Client: What surface of the target does the binder cover?

Consultant: A mostly helical patch of the regulatory protein RecX from Flavobacteriales, with some neighbouring loop residues. Structures and outcomes here are all computed, so each verdict reflects a model's view of the interface rather than an experiment.

Client: The target sequence is: MSGIQPLDMKVVSKLMRYCAYRERSKKEVIQKLQSLGVSFSDPYLDYLTNNNYLNFSRYAHAFALGKFRINKWGKQKIKQALHLNGVDHDLINTAVSSINDEDYTITLNSLAKNKLKDIKGKNEFEIRSKASRYLISKGYEPELIKQALDGLLKD

The starting minibinder, 91 residues long, is: MSASEYEGLSPEEQPHALMPNLFRTLYELDELMAKPEPTEEDRRRIERLIREAEELIALLERAPALTPQMRRFVERAARDVEEAKREVAAR

Computed backbone of the complex, before any changes:
């Protein structure tokens, strides 16, 4: 009896196409393997990783930068989404840390400034509460939100 | 993509740059070929993807550092492209 089953290279070829199109999470590749009738994912994950078709750090970085730049997500929302996609905690923290701090502050201030134009409230407390809820929903940290609103609502 | 776009890569690096481009092209082609109701724009895009895949395959077949495993993937890709061409011609 053979001791080692070789990889199905037709499956490998389809996975290489899948991964080459865009970065994929571990969960996505496992789900793709299941759709191809493959239950033993580890050898395929190892093969794709060893041949540089799969890299979960690259996935996490691309995800984090894309969600920040395009969707204007804060780090908390990015972390939550990466966690739900099965990315390891250390990779999440590294990817989120790659977001430039100055760009992050500029984006948060811009979102806060634009949101304040649309908010109606009876007093500063109510206006701050509504803006904070919006910015928290975008994934920004409460202390940074307070700093941004303090700067925008001076007087 | 022409061989001049890979200028500056060593012979061992050229297949590693070309193979992902070929696989990306084939992924898009497979997705479009599977559409039940392709538009005329879809059909033009399929034709462009077939030509791009053929060009990448030709570059890979001439690549000096193509391993036996890479060659098998390229040969499978070539058969898939020829099947796609026949399917398009039958439509």
């Amino acid at each position: 009896m053979s001791g080692i089953q070789p990889l199905d290279m037709k499956v490998v070829s389809k996975l290489m196409r899948y991964c080459a199109y865009r970065e994929r999470s571990k969960k996505e590749v496992i789900q793709k393997l299941q759709s191809l009738g493959v239950s033993f994912s580890d050898p395929y994950l190892d093969y794709l990783t060893n041949n540089n078709y799969l890299n979960f750090s690259r996935y996490a970085h691309a995800f984090a930068l894309g969600k920040f730049r395009i969707n204007k997500w804060g780090k908390q929302k990015i972390k939550q989404a990466l966690h739900l996609n099965g990315v390891d905690h250390d990779l999440i923290n590294t990817a989120v840390s790659s977001i430039n701090d100055e760009d992050y502050t500029i984006t948060l201030n811009s979102l806060a400034k634009n949101k304040l134009k649309d908010i109606k409230g009876k007093n500063e407390f109510e206006i701050r509460s509504k803006a904070s809820r919006y910015l928290i929903s975008k994934g920004y940290e409460p202390e940074l939100i307070k700093q941004a609103l303090d700067g925008l609502l001076k007087d | 993509m022409s061989a001049s776009e890979y200028e500056g890569l060593s012979p061992e690096e050229q297949p590693h740059a070309l193979m992902p481009n070929l696989f990306r092209t084939l992924y898009e082609l497979d997705e479009l070929m599977a559409k039940p109701e392709p538009t005329e724009e879809d059909r033009r895009r399929i034709e462009r993807l077939i030509r791009e895949a053929e060009e990448l395959i030709a570059l890979l077949e001439r690549a000096p550092a193509l391993t036996p495993q890479m060659r098998r993937f390229v040969e499978r890709a070539a058969r898939d492209v020829e099947e796609a061409k026949r399917e398009v011609a039958a439509r």

What does the swap F73L do?

Consultant: It is predicted to be helpful. In binder helix 4, F73 lies against target M9, V12, S13 and M16. Leucine gives up V12 but keeps the rest, so a smaller, branched side chain may fit more comfortably by the methionines. This variant becomes the working design.

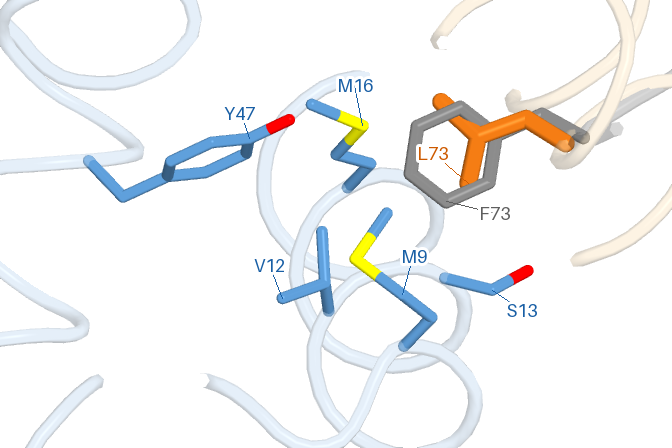
F73L with target M9, V12, S13, M16 and Y47; in the close-ups, old side chains are gray, new ones orange and target residues blue. Only one of the repeated predictions is pictured each time, with dashes for its possible hydrogen bonds; the discussion ignores those that don't recur across predictions.

Client: What about D30E/R72Q?

Consultant: Predicted affinity increases, and both swaps carry forward. In binder helix 2, the longer E30 preserves the salt bridge to target R17. In helix 4, Q72 settles against target M9, which arginine only grazed, and elsewhere binder P20 meets target Y53. Extra acidic reach or less positive charge near a basic patch could help, but neither swap is tested alone.

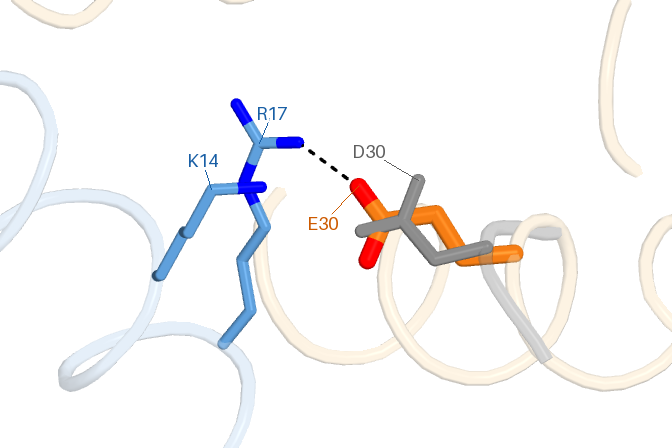
D30E with target K14 and R17.

Client: And R24M/Q69V?

Consultant: That variant is predicted to bind far worse. M24 still rests on target A20 and Y21 but loses arginine's hydrogen bond to the A20 backbone. V69 loses glutamine's hydrogen bond to target Y47 and only brushes that residue and M9. Either loss could matter, and the working design stays.

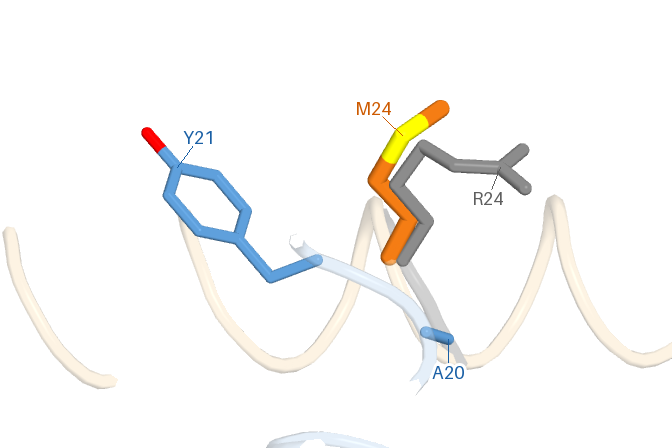
R24M with target A20 and Y21.

Client: How does E30W/Q72W fare?

Consultant: By the model, it is much less likely to bind. No reliable bound arrangement emerges, so the new contacts are unknown. Tryptophan cannot replace the salt bridge from E30 to target R17, and its bulk may crowd target M9 where Q72 sat.

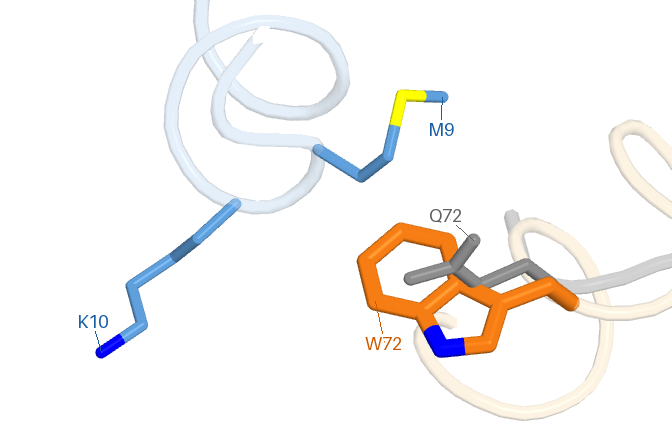
Q72W laid onto the earlier design's pose, with target M9 and K10.

Client: What happens with E47A?

Consultant: It is predicted to be harmless, with no real gain, so it is not kept. Binder position 47 is in helix 3, and neither side chain makes lasting contact with the target.

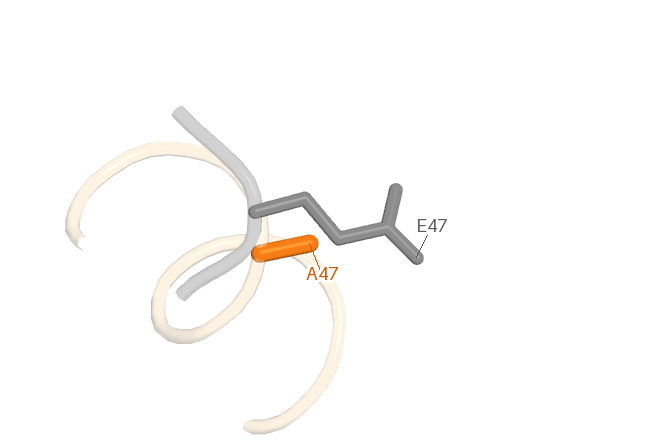
E47A, with no target residue near enough to draw.

Client: And F23W?

Consultant: Predicted affinity decreases. F23, in binder helix 2, nestles against target M16, R17 and Y53. Tryptophan keeps these, reaches target A20 and hydrogen-bonds to Y53, so the contacts alone don't explain the drop. The larger ring may fit awkwardly, and F23 stays.

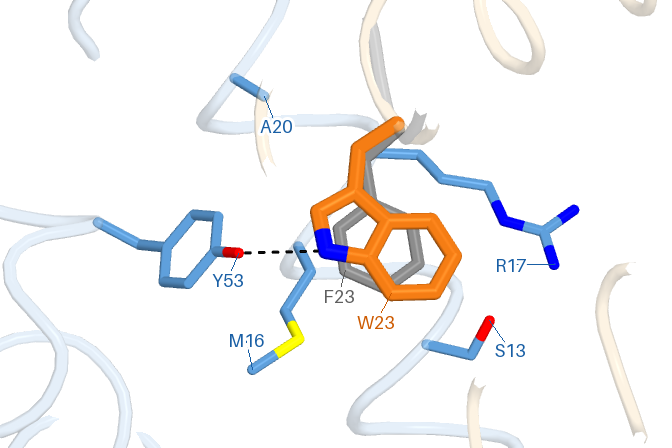
F23W with target S13, M16, R17, A20 and Y53.

Client: What comes of L73V/D80G?

Consultant: The pair is predicted to be very harmful, and the model cannot place the binder with confidence. Valine may be too short to reach target M9, S13 and M16 as leucine does. Glycine removes the salt bridge from binder D80 to target R17 and could also loosen helix 4.

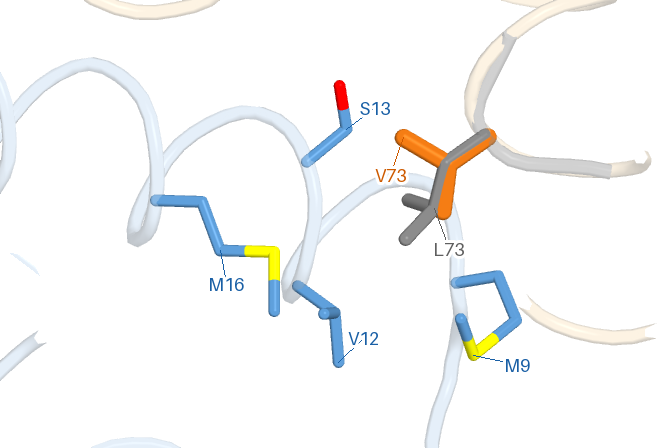
L73V laid onto the earlier design's pose, with target M9, V12, S13 and M16.

Client: How about F23N/R76I?

Consultant: Predicted affinity is about unchanged. N23 still touches target M16 and R17, and trades ring packing on Y53 for a hydrogen bond. In helix 4, I76 adds target M9 to the K10 contact arginine had, while binder P20 loses target Y53. Gains and losses may cancel, and the variant is set aside.

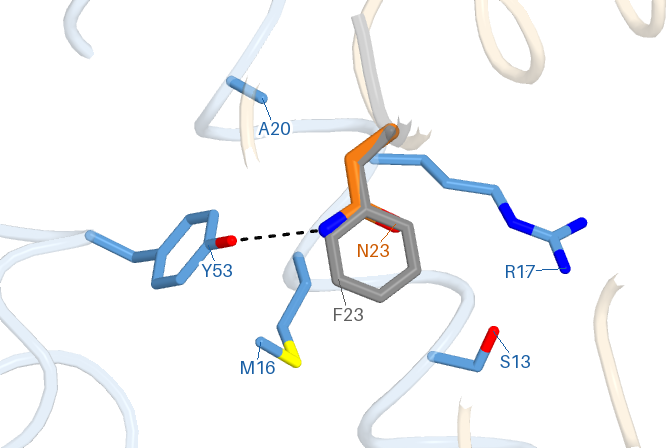
F23N with target S13, M16, R17, A20 and Y53.

Client: And L26D/Q72V?

Consultant: Predicted affinity falls sharply, leaving no trustworthy pose. Binder L26 lies along target R17, and Q72 against target M9. An aspartate near arginine sounds attractive, but it may sacrifice nonpolar cover for the arginine's stem. Valine also shortens position 72, and both new residues are poor helix formers, so the cause is uncertain.

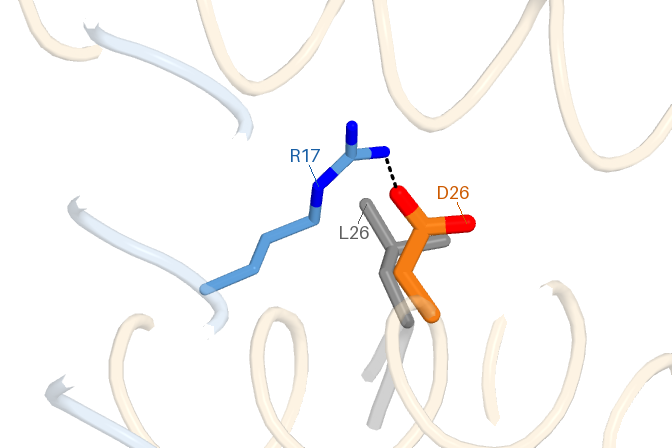
L26D with target R17.

Client: What does F23Y/R24Q do?

Consultant: This variant is predicted to bind much worse, and its position on the target is unresolved. Tyrosine adds a hydroxyl to the ring beside target M16, R17 and Y53. Glutamine removes the charge and some of the reach of binder R24 near target A20 and Y21. Either could disturb helix 2's fit.

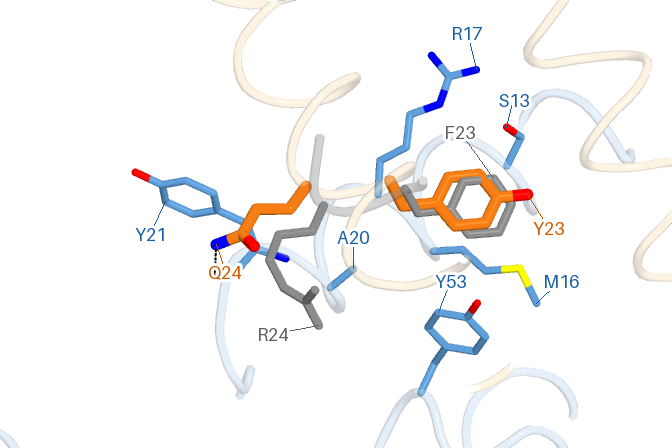
F23Y/R24Q with target S13, M16, R17, A20, Y21 and Y53.

Client: And F23Q/D80W?

Consultant: The model finds it far less likely to bind, with no dependable complex to inspect. Both the binder's F23 ring and its D80 salt bridge to target R17 are removed. Since the polar N23 was tolerated in one pairing, I suspect the lost acid, though Q23 may contribute.

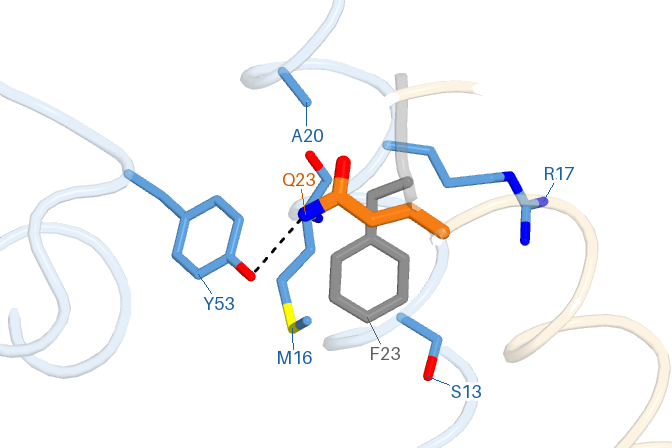
F23Q with target S13, M16, R17, A20 and Y53.

Client: What about Y27W/L73H?

Consultant: Together they are predicted to be strongly harmful. In helix 2, W27 keeps tyrosine's contacts with target R17, Y18 and Y21 and reaches target K32, but drops a hydrogen bond to target R24. H73 retains target M16 and hydrogen-bonds to Y47, while losing M9 and S13. The new contacts apparently fail to repay the old ones.

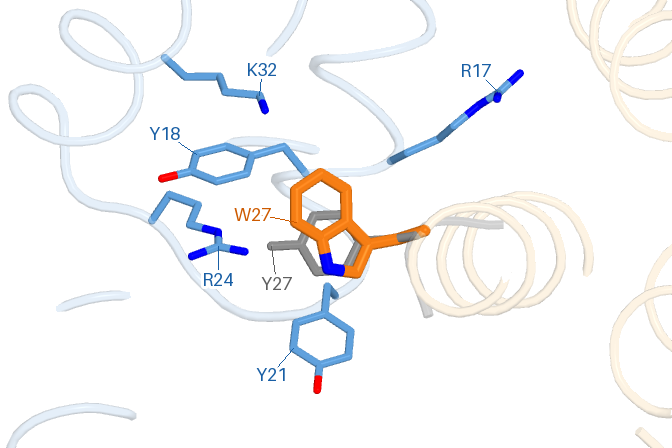
Y27W with target R17, Y18, Y21, R24 and K32.

Client: How does P20F/R76I come out?

Consultant: It is predicted to bind better and becomes the working design. In helix 2, F20 covers target A20 as well as the Y53 that proline touched. I76 again lies against target M9 and K10, replacing a positive charge beside that lysine. Broader nonpolar coverage is a plausible reason, although neither swap is isolated.

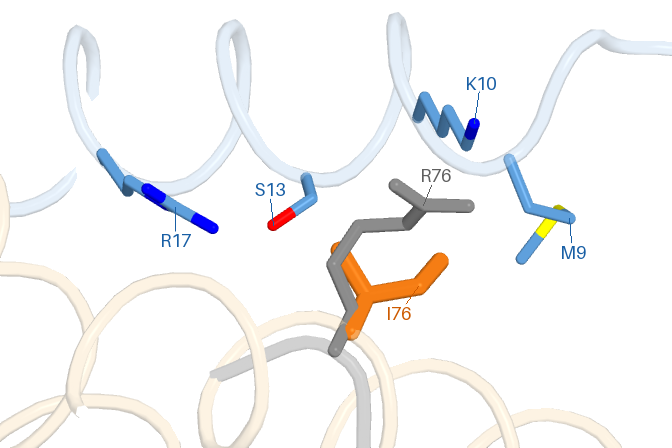
R76I with target M9, K10, S13 and R17.

Client: And F23E/I76F?

Consultant: Predicted affinity drops steeply. E23 keeps target M16 and R17 and forms a salt bridge with the latter, but loses Y53. F76 touches target M9 and K10 as isoleucine did, and the binder's F20 backbone gains a hydrogen bond to target Y53. Burying a charge beside M16, or crowding at 76, may outweigh the added bonds.

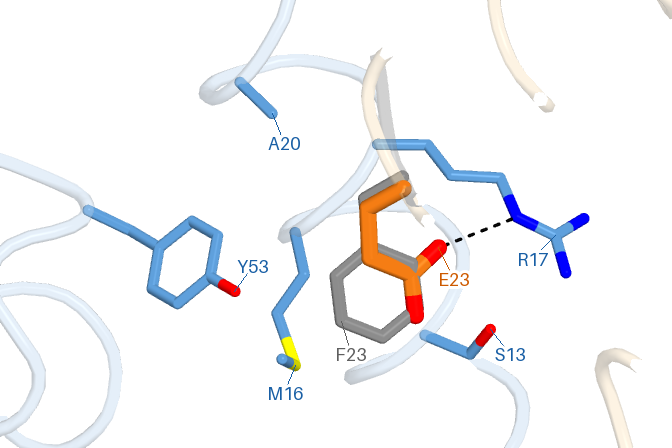
F23E with target S13, M16, R17, A20 and Y53.

Client: What happens with F23M/Y27N?

Consultant: This one is less likely to bind, by the model. M23 preserves the contacts with target M16, R17 and Y53, and the F20 backbone bond to Y53 appears again. N27 keeps target R17 and Y21 but loses Y18 and the hydrogen bond to target R24. The missing ring at 27 is the likelier cause, though methionine is not cleared.

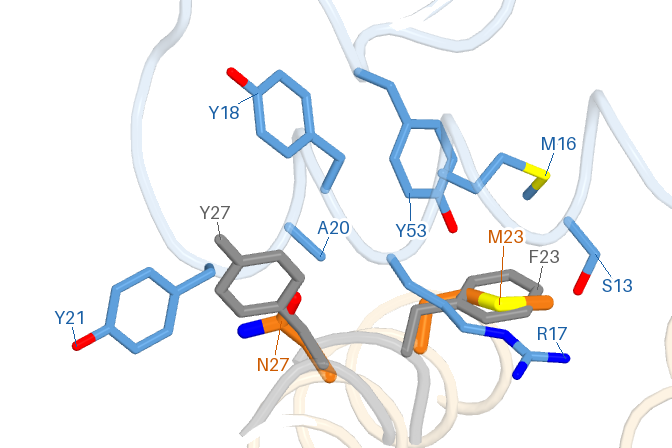
F23M/Y27N with target S13, M16, R17, Y18, A20, Y21 and Y53.

Client: And F23N/Y27F?

Consultant: The pair is predicted to be harmless but no improvement, so the working design stands. N23 touches target M16 and R17 and hydrogen-bonds to Y53, as does the binder's F20 backbone. F27 loses the bond to target R24 yet still covers R17, Y18 and Y21. That suggests the ring matters more than its hydroxyl.

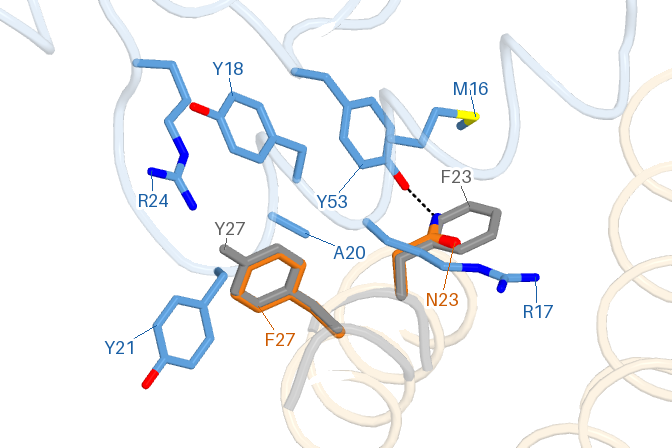
F23N/Y27F with target M16, R17, Y18, A20, Y21, R24 and Y53.

Client: What does Q69E do?

Consultant: Predicted affinity stays about level, and the swap is not kept. In the current working design, Q69 in helix 4 leans on target M9. Glutamate instead lies against target Y47 and hydrogen-bonds to it, apparently an even exchange.

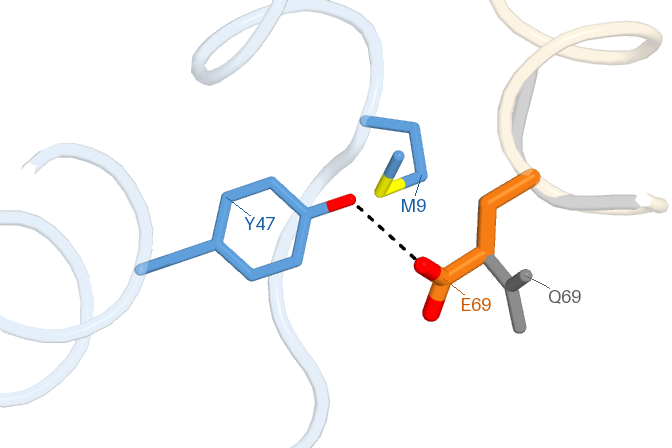
Q69E with target M9 and Y47.

Client: Which design is best overall?

Consultant: The one carrying P20F/D30E/R72Q/F73L/R76I. It is predicted to bind far better than the start, with a confidently modelled interface.

Its sequence is: MSASEYEGLSPEEQPHALMFNLFRTLYELEELMAKPEPTEEDRRRIERLIREAEELIALLERAPALTPQMRQLVEIAARDVEEAKREVAAR

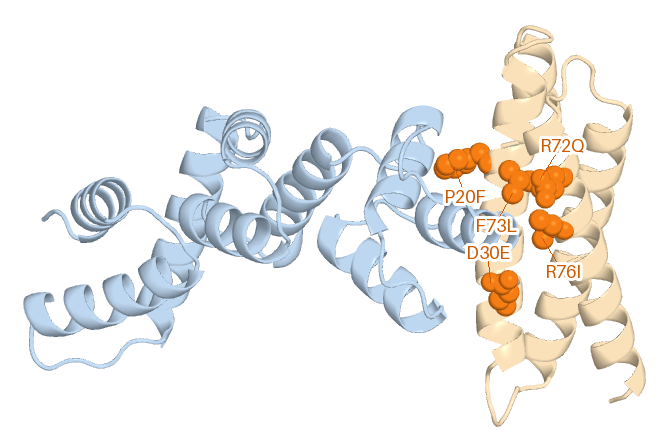
The whole final complex, with the target pale blue, the binder pale orange and side chains that differ from the start as orange spheres.

Client: So what does this target want from a binder?

Consultant: The predictions favor helices 2 and 4 surrounding target R17, with acids at binder 30 and 80 pairing with its charge and L26 along its side. Nearby, they favor nonpolar cover: L73 and I76 by target M9, with Q72 alongside, and F20 over target A20 and Y53.

Binder 27 appears to suit tyrosine or phenylalanine against target Y18 and Y21, with binder R24 and E28 also meeting Y21. Position 23 suits phenylalanine, though asparagine is tolerated in the pairings tried. Position 69 accepts glutamine or glutamate, and binder 47 lies outside the interface.

The predictions argue against tryptophan at 23. They also disfavor variants that remove either acid, replace binder R24 or L26, or put valine or histidine at 73, though those lessons come from paired swaps. An extra hydrogen bond or salt bridge does not by itself ensure better predicted binding.